# Shaping a nanobody against a RelE/ParE family toxin

A lone phenylalanine sits among glutamates on a helical face of our target, a RelE/ParE family toxin from a Bacteroidota type II toxin-antitoxin system. The site also takes in a strand and a second helical stretch bearing lysines.

The target sequence: MDEYRFRVDFLEEAKEFLSEQNEKTRKKILYNIWKARSINDKELFKKLQDEIWEFRTKYSGAYYRLFAFWNKEDNTDTVVIATHGLIKKTDKIPLSEIEHAEKLRKKYFNDKKKKK

The starting nanobody (VHH): QVQLVESGGGVVQPGRSLRLSCAASGFTIEYNKMGWYRQAPGKQRELVASIRGVLDTINYADSVKGRFTISRDNSKNTMYLQMNSLKPEDTAVYYCAKLFSYSPDGSAKYWGQGTQVTVSS

In silico complex, binder last:
Amino acid sequence: MDEYRFRVDFLEEAKEFLSEQNEKTRKKILYNIWKARSINDKELFKKLQDEIWEFRTKYSGAYYRLFAFWNKEDNTDTVVIATHGLIKKTDKIPLSEIEHAEKLRKKYFNDKKKKK
Amino acid sequence: QVQLVESGGGVVQPGRSLRLSCAASGFTIEYNKMGWYRQAPGKQRELVASIRGVLDTINYADSVKGRFTISRDNSKNTMYLQMNSLKPEDTAVYYCAKLFSYSPDGSAKYWGQGTQVTVSS
């Protein structure tokens, strides 16, 4: 069906992260993101902190994250913007990565204001 | 093909300055995490400075804070390291590197070939 919860757009740092992965890993990450558009599953996409959310993939013994935020201001009602990626090394996401995602979010909305 | 080419090394007296350049090809430095590393004889390679993403988030090793400045010119796809107030302990081969976005331990898949910096009387 063509009914999706949201569209996903990728900022350049997220695109670079995906390009760094081998083909199988990249395909698995993208498949799970696509699946999260159809299924509300916290193992695939969940809120991390404040305005920052994470797409989640476990593959071949590694834990992948793409940080993201919601944009509800465009002509589509709901877009999720992926900011950048991380392979998780410990049980906790470093606070610096969450802060990086938040700064990218602020830049994204500031850049949209300049184009209006 | 990712390639990184360092230049600007040399022999200088203590207290002088050098500017290193790293010309990048095969990827866009603006969207990546980049770093300068150095390796002195008999020592492990260490991160000196890093610059990250479109936000230019910068970190320095404590030993170089206030003396070294990392920067880049995105139109030339080139990263720089301005090294002021050089000391004999800054003597090392300096490497530019493209860091993986996911590796806080300084893992890099792509390294330049290095440029020698020697600080001596």

Residues are numbered sequentially along each chain, without an antibody numbering scheme. All structures and binding effects here are computed rather than measured. Each variant is built on, and compared with, the current lead, initially the starting design.

## L55F/K98Y

The binder's Leu55, in CDR2, rests against target Lys103, Leu104 and Lys107, while Lys98, in CDR3, forms a salt bridge with target Glu20. With both made aromatic, predicted binding is reduced, and the starting design stays. No reliable pose emerges, so lost charge pairing and extra bulk are only possible explanations.

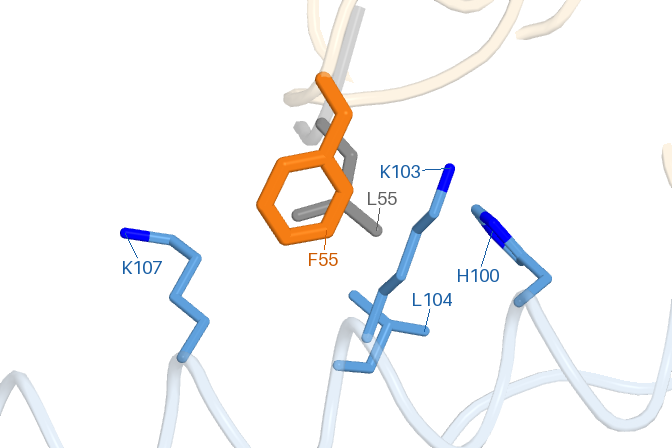
L55F beside target His100, Lys103, Leu104 and Lys107, with the old side chain gray, the new one orange and target residues blue. Throughout, dashed lines are the polar contacts of just the one model drawn; some don't hold up in repeat predictions, and the text doesn't count them.

## Y102V

Tyr102 in CDR3 touches the target's Phe17, Leu86 and Ile87. Valine here is expected to enhance affinity, and this variant becomes the current lead.

Val102 meets target Ile87 and Lys89, and binder Phe100 also reaches Ile87. Binder Ser101 gives up its hydrogen bond to target Glu20, gaining contact with Phe17 and a backbone-to-backbone hydrogen bond with Ile87. The smaller side chain probably lets the loop settle along the target's strand.

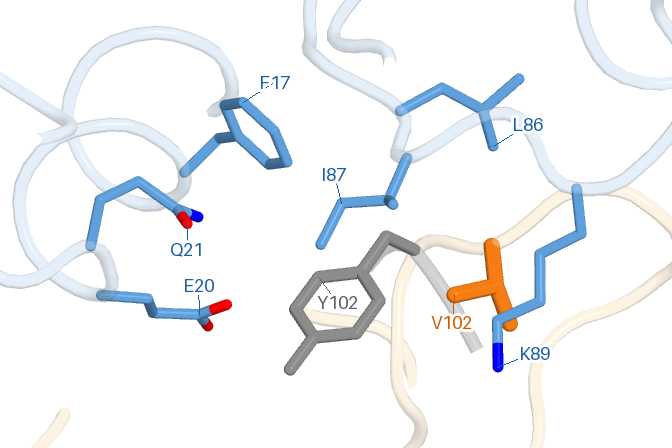
Y102V with target Phe17, Leu86, Ile87 and Lys89.

## Y31H/V54L

Tyr31 in CDR1 lies against target Glu12 and Glu16. Val54 in CDR2 touches target Lys107 and makes a backbone hydrogen bond to Glu13. Histidine and leucine in their places are strongly disfavored by the calculation, and neither is kept. The pose is too uncertain to show which change is responsible.

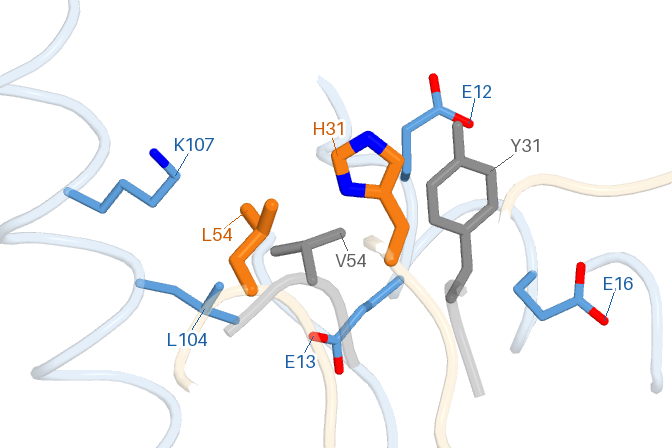
Y31H/V54L with target Glu12, Glu13, Glu16, Leu104 and Lys107.

## S101K/S103V

Both CDR3 serines bond to the target's backbone, Ser101 at Ile87 and Ser103 at Ile87 and Lys89. The first also touches target Phe17, and the second Leu86, Lys88 and Pro94. Predicted affinity is higher with lysine and valine, and both are carried forward.

The backbone bonds persist, while Lys101 adds a salt bridge to target Glu20 and Val103 adds contact with Glu97. These gains may outweigh binder Phe100 and Val102 losing touch with target Ile87.

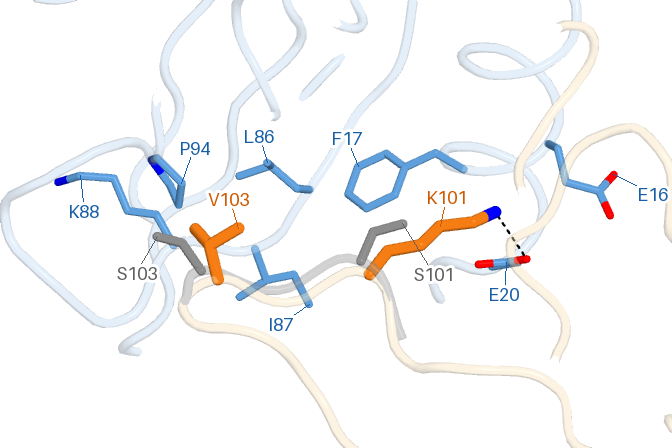
S101K/S103V with target Phe17, Glu20, Leu86, Ile87, Lys88 and Pro94.

## Y31W

In the current lead, Tyr31 lies across target Glu12, Glu13 and Glu16. Tryptophan is predicted to be highly damaging, so tyrosine stays. There is no dependable pose to inspect, but the larger ring may fit poorly among these glutamates.

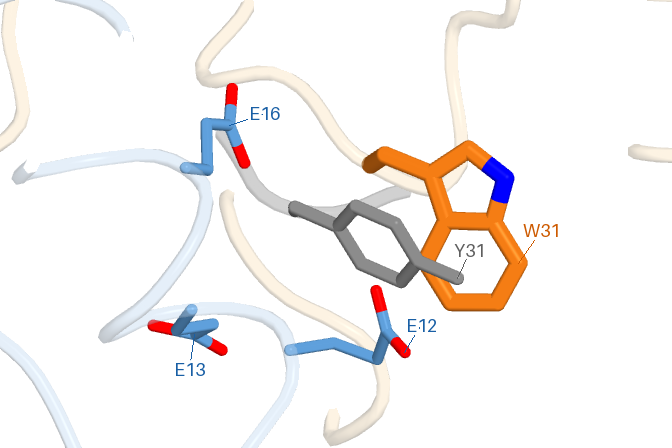
Y31W beside target Glu12, Glu13 and Glu16.

## F100P

Phe100 in CDR3 now has no consistent contact with the target. Predicted binding is improved by proline, which joins the current lead. Pro100 has no lasting partner either, so contacts do not explain the gain. Proline restricts the backbone and might help hold the loop in a useful shape.

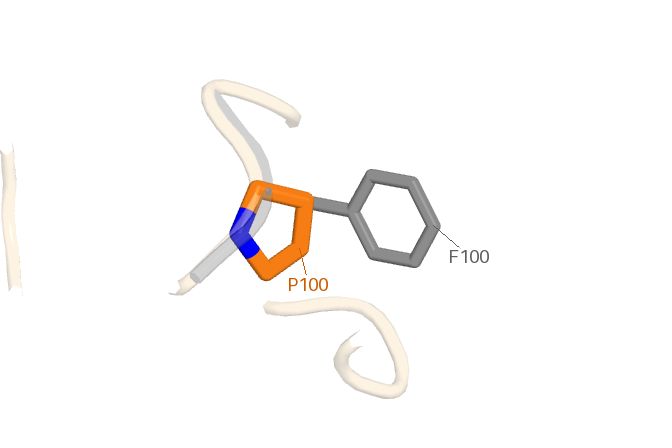
F100P, with no target residue close enough to draw.

## N32H

Asn32 in CDR1 hydrogen-bonds to target Glu16. Changing it to histidine is expected to reduce affinity sharply, and asparagine is retained. His32 touches target Glu16 and Glu20, and its hydrogen bond goes to Glu20. Perhaps the original bond matters more, or the ring disturbs a glutamate already paired with the binder's lysines.

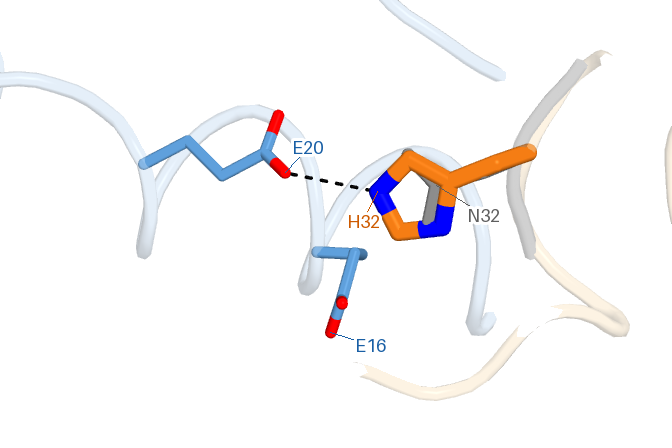
N32H with target Glu16 and Glu20.

## V103S/S107K

The binder's Val103 nestles against target Leu86, Lys88, Pro94 and Glu97, whereas Ser107, also in CDR3, has no regular partner. Serine and lysine at these positions lower predicted affinity, so the current lead stands.

Ser103 keeps the backbone bonds but loses contact with target Lys88 and Glu97, and the new lysine finds nothing to hold. Thinner packing is a plausible cause, though the two changes are not separated.

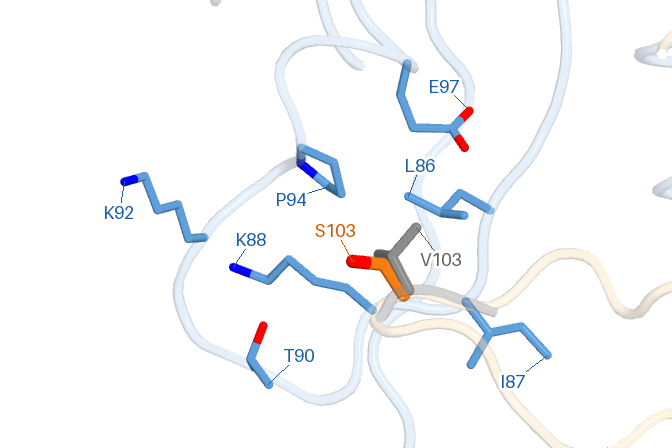
V103S with target Leu86, Ile87, Lys88, Pro94 and Glu97.

## V102W

The binder's Val102 leans on target Lys89. The calculation strongly disfavors tryptophan here, and valine remains. No trustworthy pose results, but since tyrosine also ranks below valine, a large ring probably keeps CDR3 from lying close to the strand.

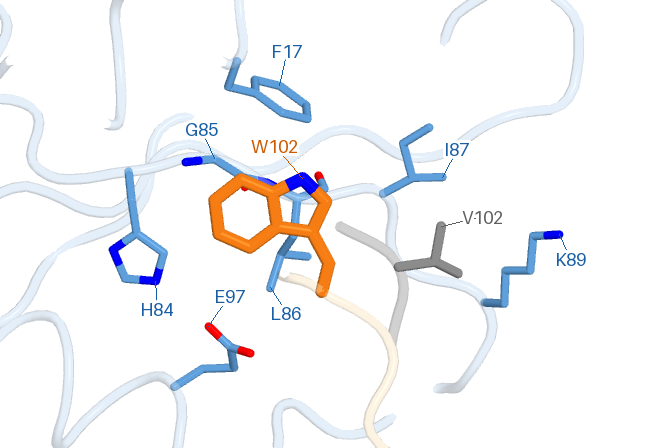
V102W laid onto the earlier design's pose, with target Phe17, Leu86, Ile87 and Lys89.

## V54T/L55I

In CDR2, Val54 touches target Glu13 and Lys107, and Leu55 touches target Lys103, Leu104 and Lys107. Threonine and isoleucine together are predicted to be advantageous, and both are adopted.

Thr54 keeps the backbone bond to target Glu13, adds a side-chain hydrogen bond to it and reaches Leu104. Ile55 retains leucine's partners, while binder Thr57 gains a hydrogen bond to target Lys103. The loop may fit more snugly, but neither change can take sole credit.

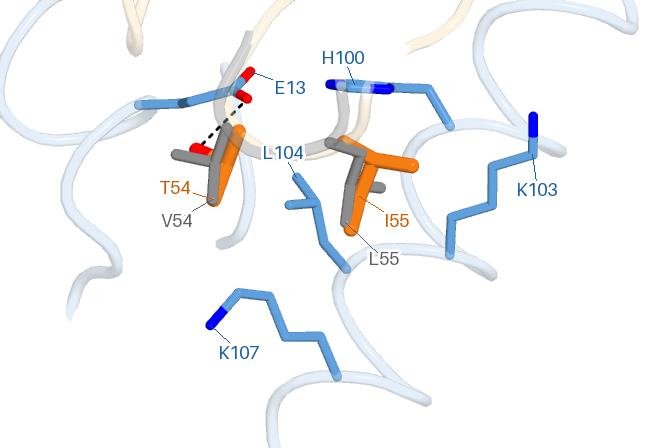
V54T/L55I with target Glu13, His100, Lys103, Leu104 and Lys107.

## Y31H/T54S

Binder Tyr31 covers target Glu12, Glu13 and Glu16, while Thr54 bonds to target Glu13 and touches Leu104 and Lys107. Predicted binding is reduced with histidine and serine, and the pair is dropped.

His31 keeps tyrosine's partners and adds a hydrogen bond to Glu16. Ser54 retains only the backbone bond, and binder Arg52 loses a hydrogen bond to target His100. Removing threonine's methyl group may loosen CDR2, although histidine could contribute too.

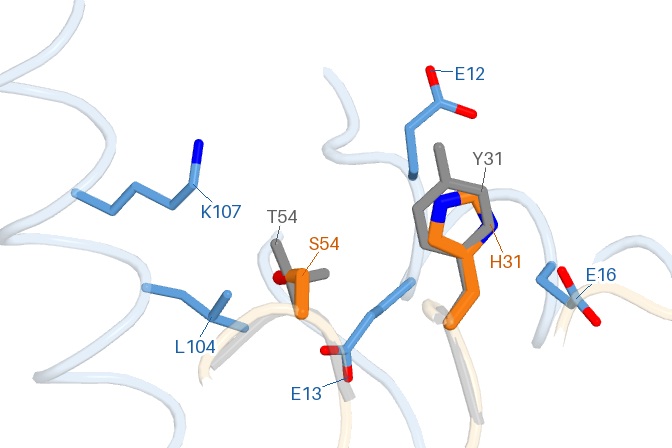
Y31H/T54S with target Glu12, Glu13, Glu16, Leu104 and Lys107.

## F27R/G53K

Phe27 in CDR1 only grazes target Glu16, as Gly53 in CDR2 does target Glu13. With arginine and lysine, predicted affinity is much lower, and the current lead is retained. The binder cannot be placed with confidence. Positive charges near glutamates look appealing, but the original residues may be needed to shape their loops.

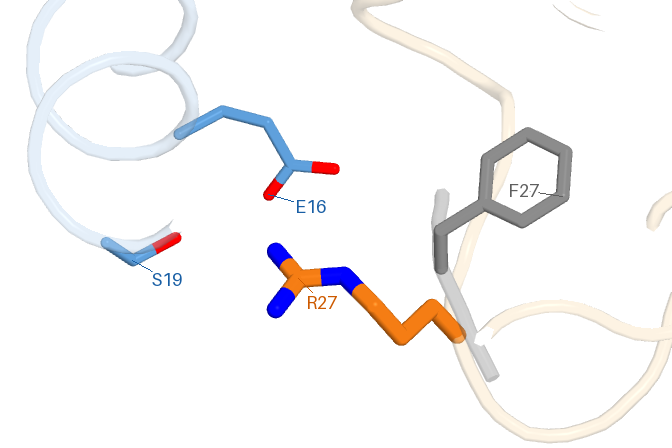
F27R laid onto the earlier design's pose, near target Glu16 and Ser19.

## I55Y/T57F

Binder Ile55 sits against target Lys103, Leu104 and Lys107, and Thr57 hydrogen-bonds to that same Lys103. Making both aromatic is expected to reduce affinity, so neither change is kept.

Tyr55 touches and hydrogen-bonds to target His100 but loses Lys107, while Phe57 merely brushes Lys103. The new interactions apparently fail to repay the lost ones.

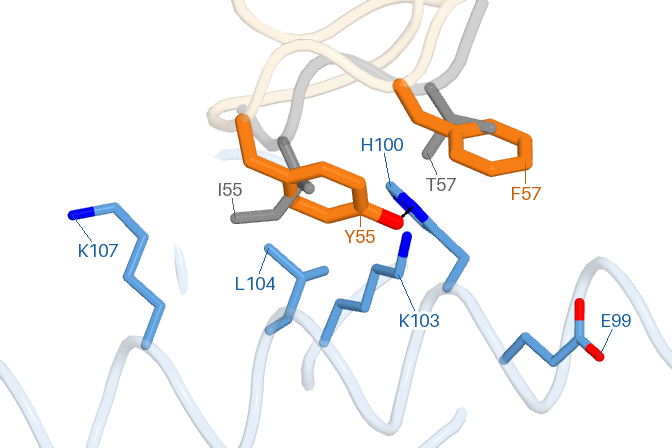
I55Y/T57F with target His100, Lys103, Leu104 and Lys107.

## R52H/T57E

Arg52 in CDR2 forms a salt bridge with target Glu97 and both touches and hydrogen-bonds to His100. Binder Thr57 bonds to target Lys103. Histidine and glutamate here are predicted to be severely damaging and are discarded.

Neither new residue holds a contact, and binder Thr54 and Ile55 slip off target Leu104 and Lys107, respectively. Losing arginine's reach and charge is a likely cause, though it is not tested alone.

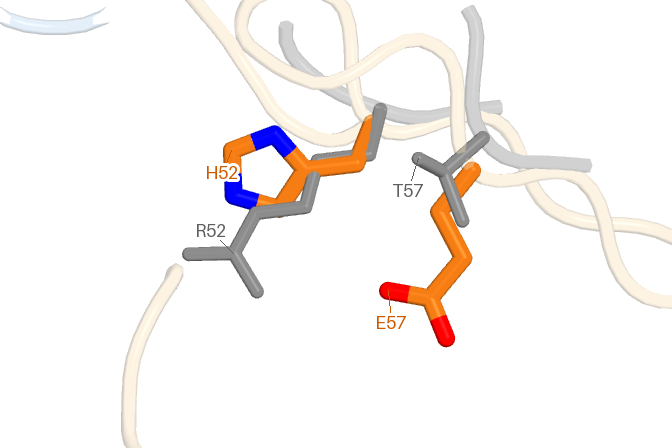
R52H/T57E with the old binder laid onto the new pose and no target residue near enough to draw.

## I55E

The binder's Ile55 contacts target Leu104 along with Lys103 and Lys107. Predicted binding is greatly reduced by glutamate, so isoleucine stays. Although the pose is unresolved, this patch probably offers a greasy surface, made of leucine and the lysines' hydrocarbon stems, where burying a charge is costly.

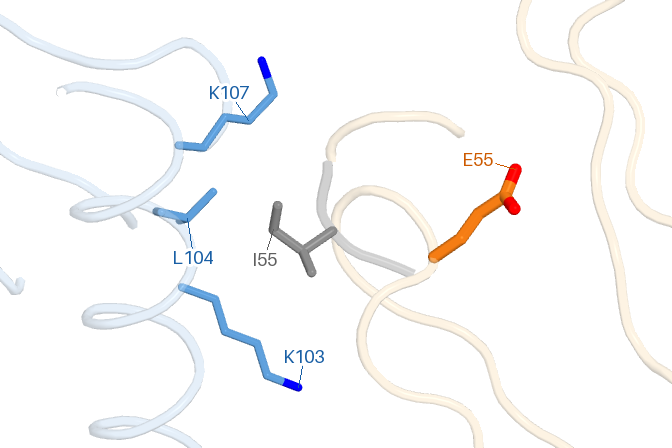
I55E laid onto the earlier design's pose, with target Lys103, Leu104 and Lys107.

## T54V/D56S

Binder Thr54 bonds to target Glu13 and touches Leu104 and Lys107, while its CDR2 neighbor Asp56 has no stable partner. Valine and serine are favored by the calculation, and both are kept.

Val54 retains the backbone bond and rests against target Glu13 and Lys107, and Ser56 remains unengaged. Binder Arg52 and Thr57 lose their hydrogen bonds to target His100 and Lys103, and binder Lys101 loses packing against Glu20 while keeping the salt bridge. These contacts do not explain the gain, though removing a negative charge might help.

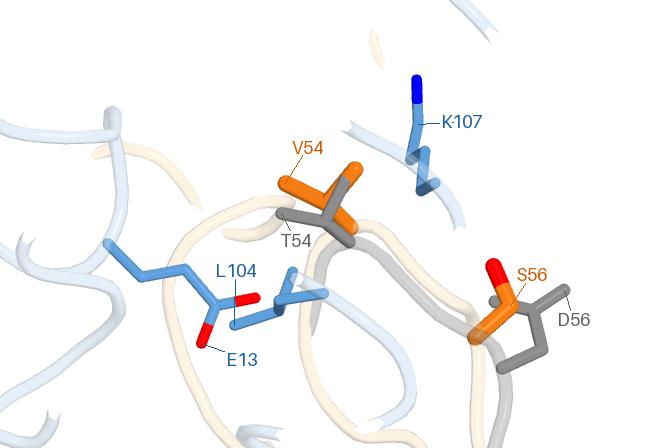
T54V/D56S with target Glu13, Leu104 and Lys107.

## The resulting design

That last variant is the best overall, carrying L55I/D56S/F100P/S101K/Y102V/S103V, with position 54 back at its starting valine. Its predicted binding is far better than the starting design's, and its interface is modelled with confidence.

Its sequence: QVQLVESGGGVVQPGRSLRLSCAASGFTIEYNKMGWYRQAPGKQRELVASIRGVISTINYADSVKGRFTISRDNSKNTMYLQMNSLKPEDTAVYYCAKLPKVVPDGSAKYWGQGTQVTVSS

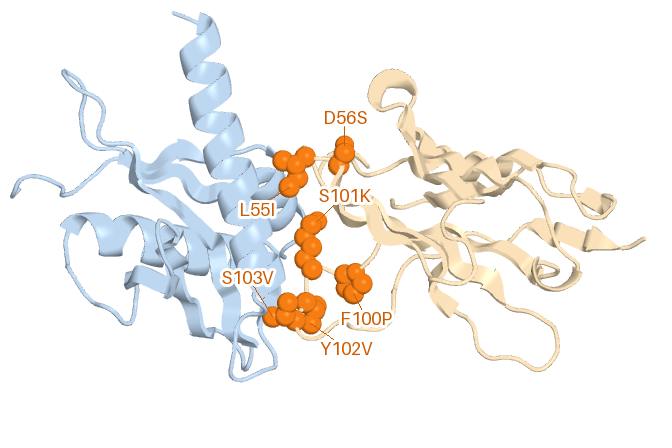
The whole final complex, with the target pale blue, the binder pale orange and side chains that differ from the start as orange spheres.

## What this target wants from a binder

The predictions favor a CDR3 whose backbone pairs with target Ile87 and Lys89, with compact valines at binder positions 102 and 103, proline at 100, and Pro104 against target Lys89 and Thr90. Lysines at binder positions 98 and 101 pair with target Glu20, and the latter also covers Phe17.

In CDR1, they favor Tyr31 across the target's glutamates and Asn32 bonded to target Glu16. In CDR2, they favor Arg52 reaching target Glu97, a small branched residue at 54 beside target Glu13, and an aliphatic one at 55 against target Lys103, Leu104 and Lys107.

Single changes argue against large rings at binder position 102, tryptophan at 31, histidine at 32 and glutamate at 55. Paired changes also cast doubt on histidine at 31, aromatics at 55 and positive charges at 27 and 53. In these predictions, an opposite charge nearby is not enough to justify a change, because the side chain must also suit the surface and its own loop.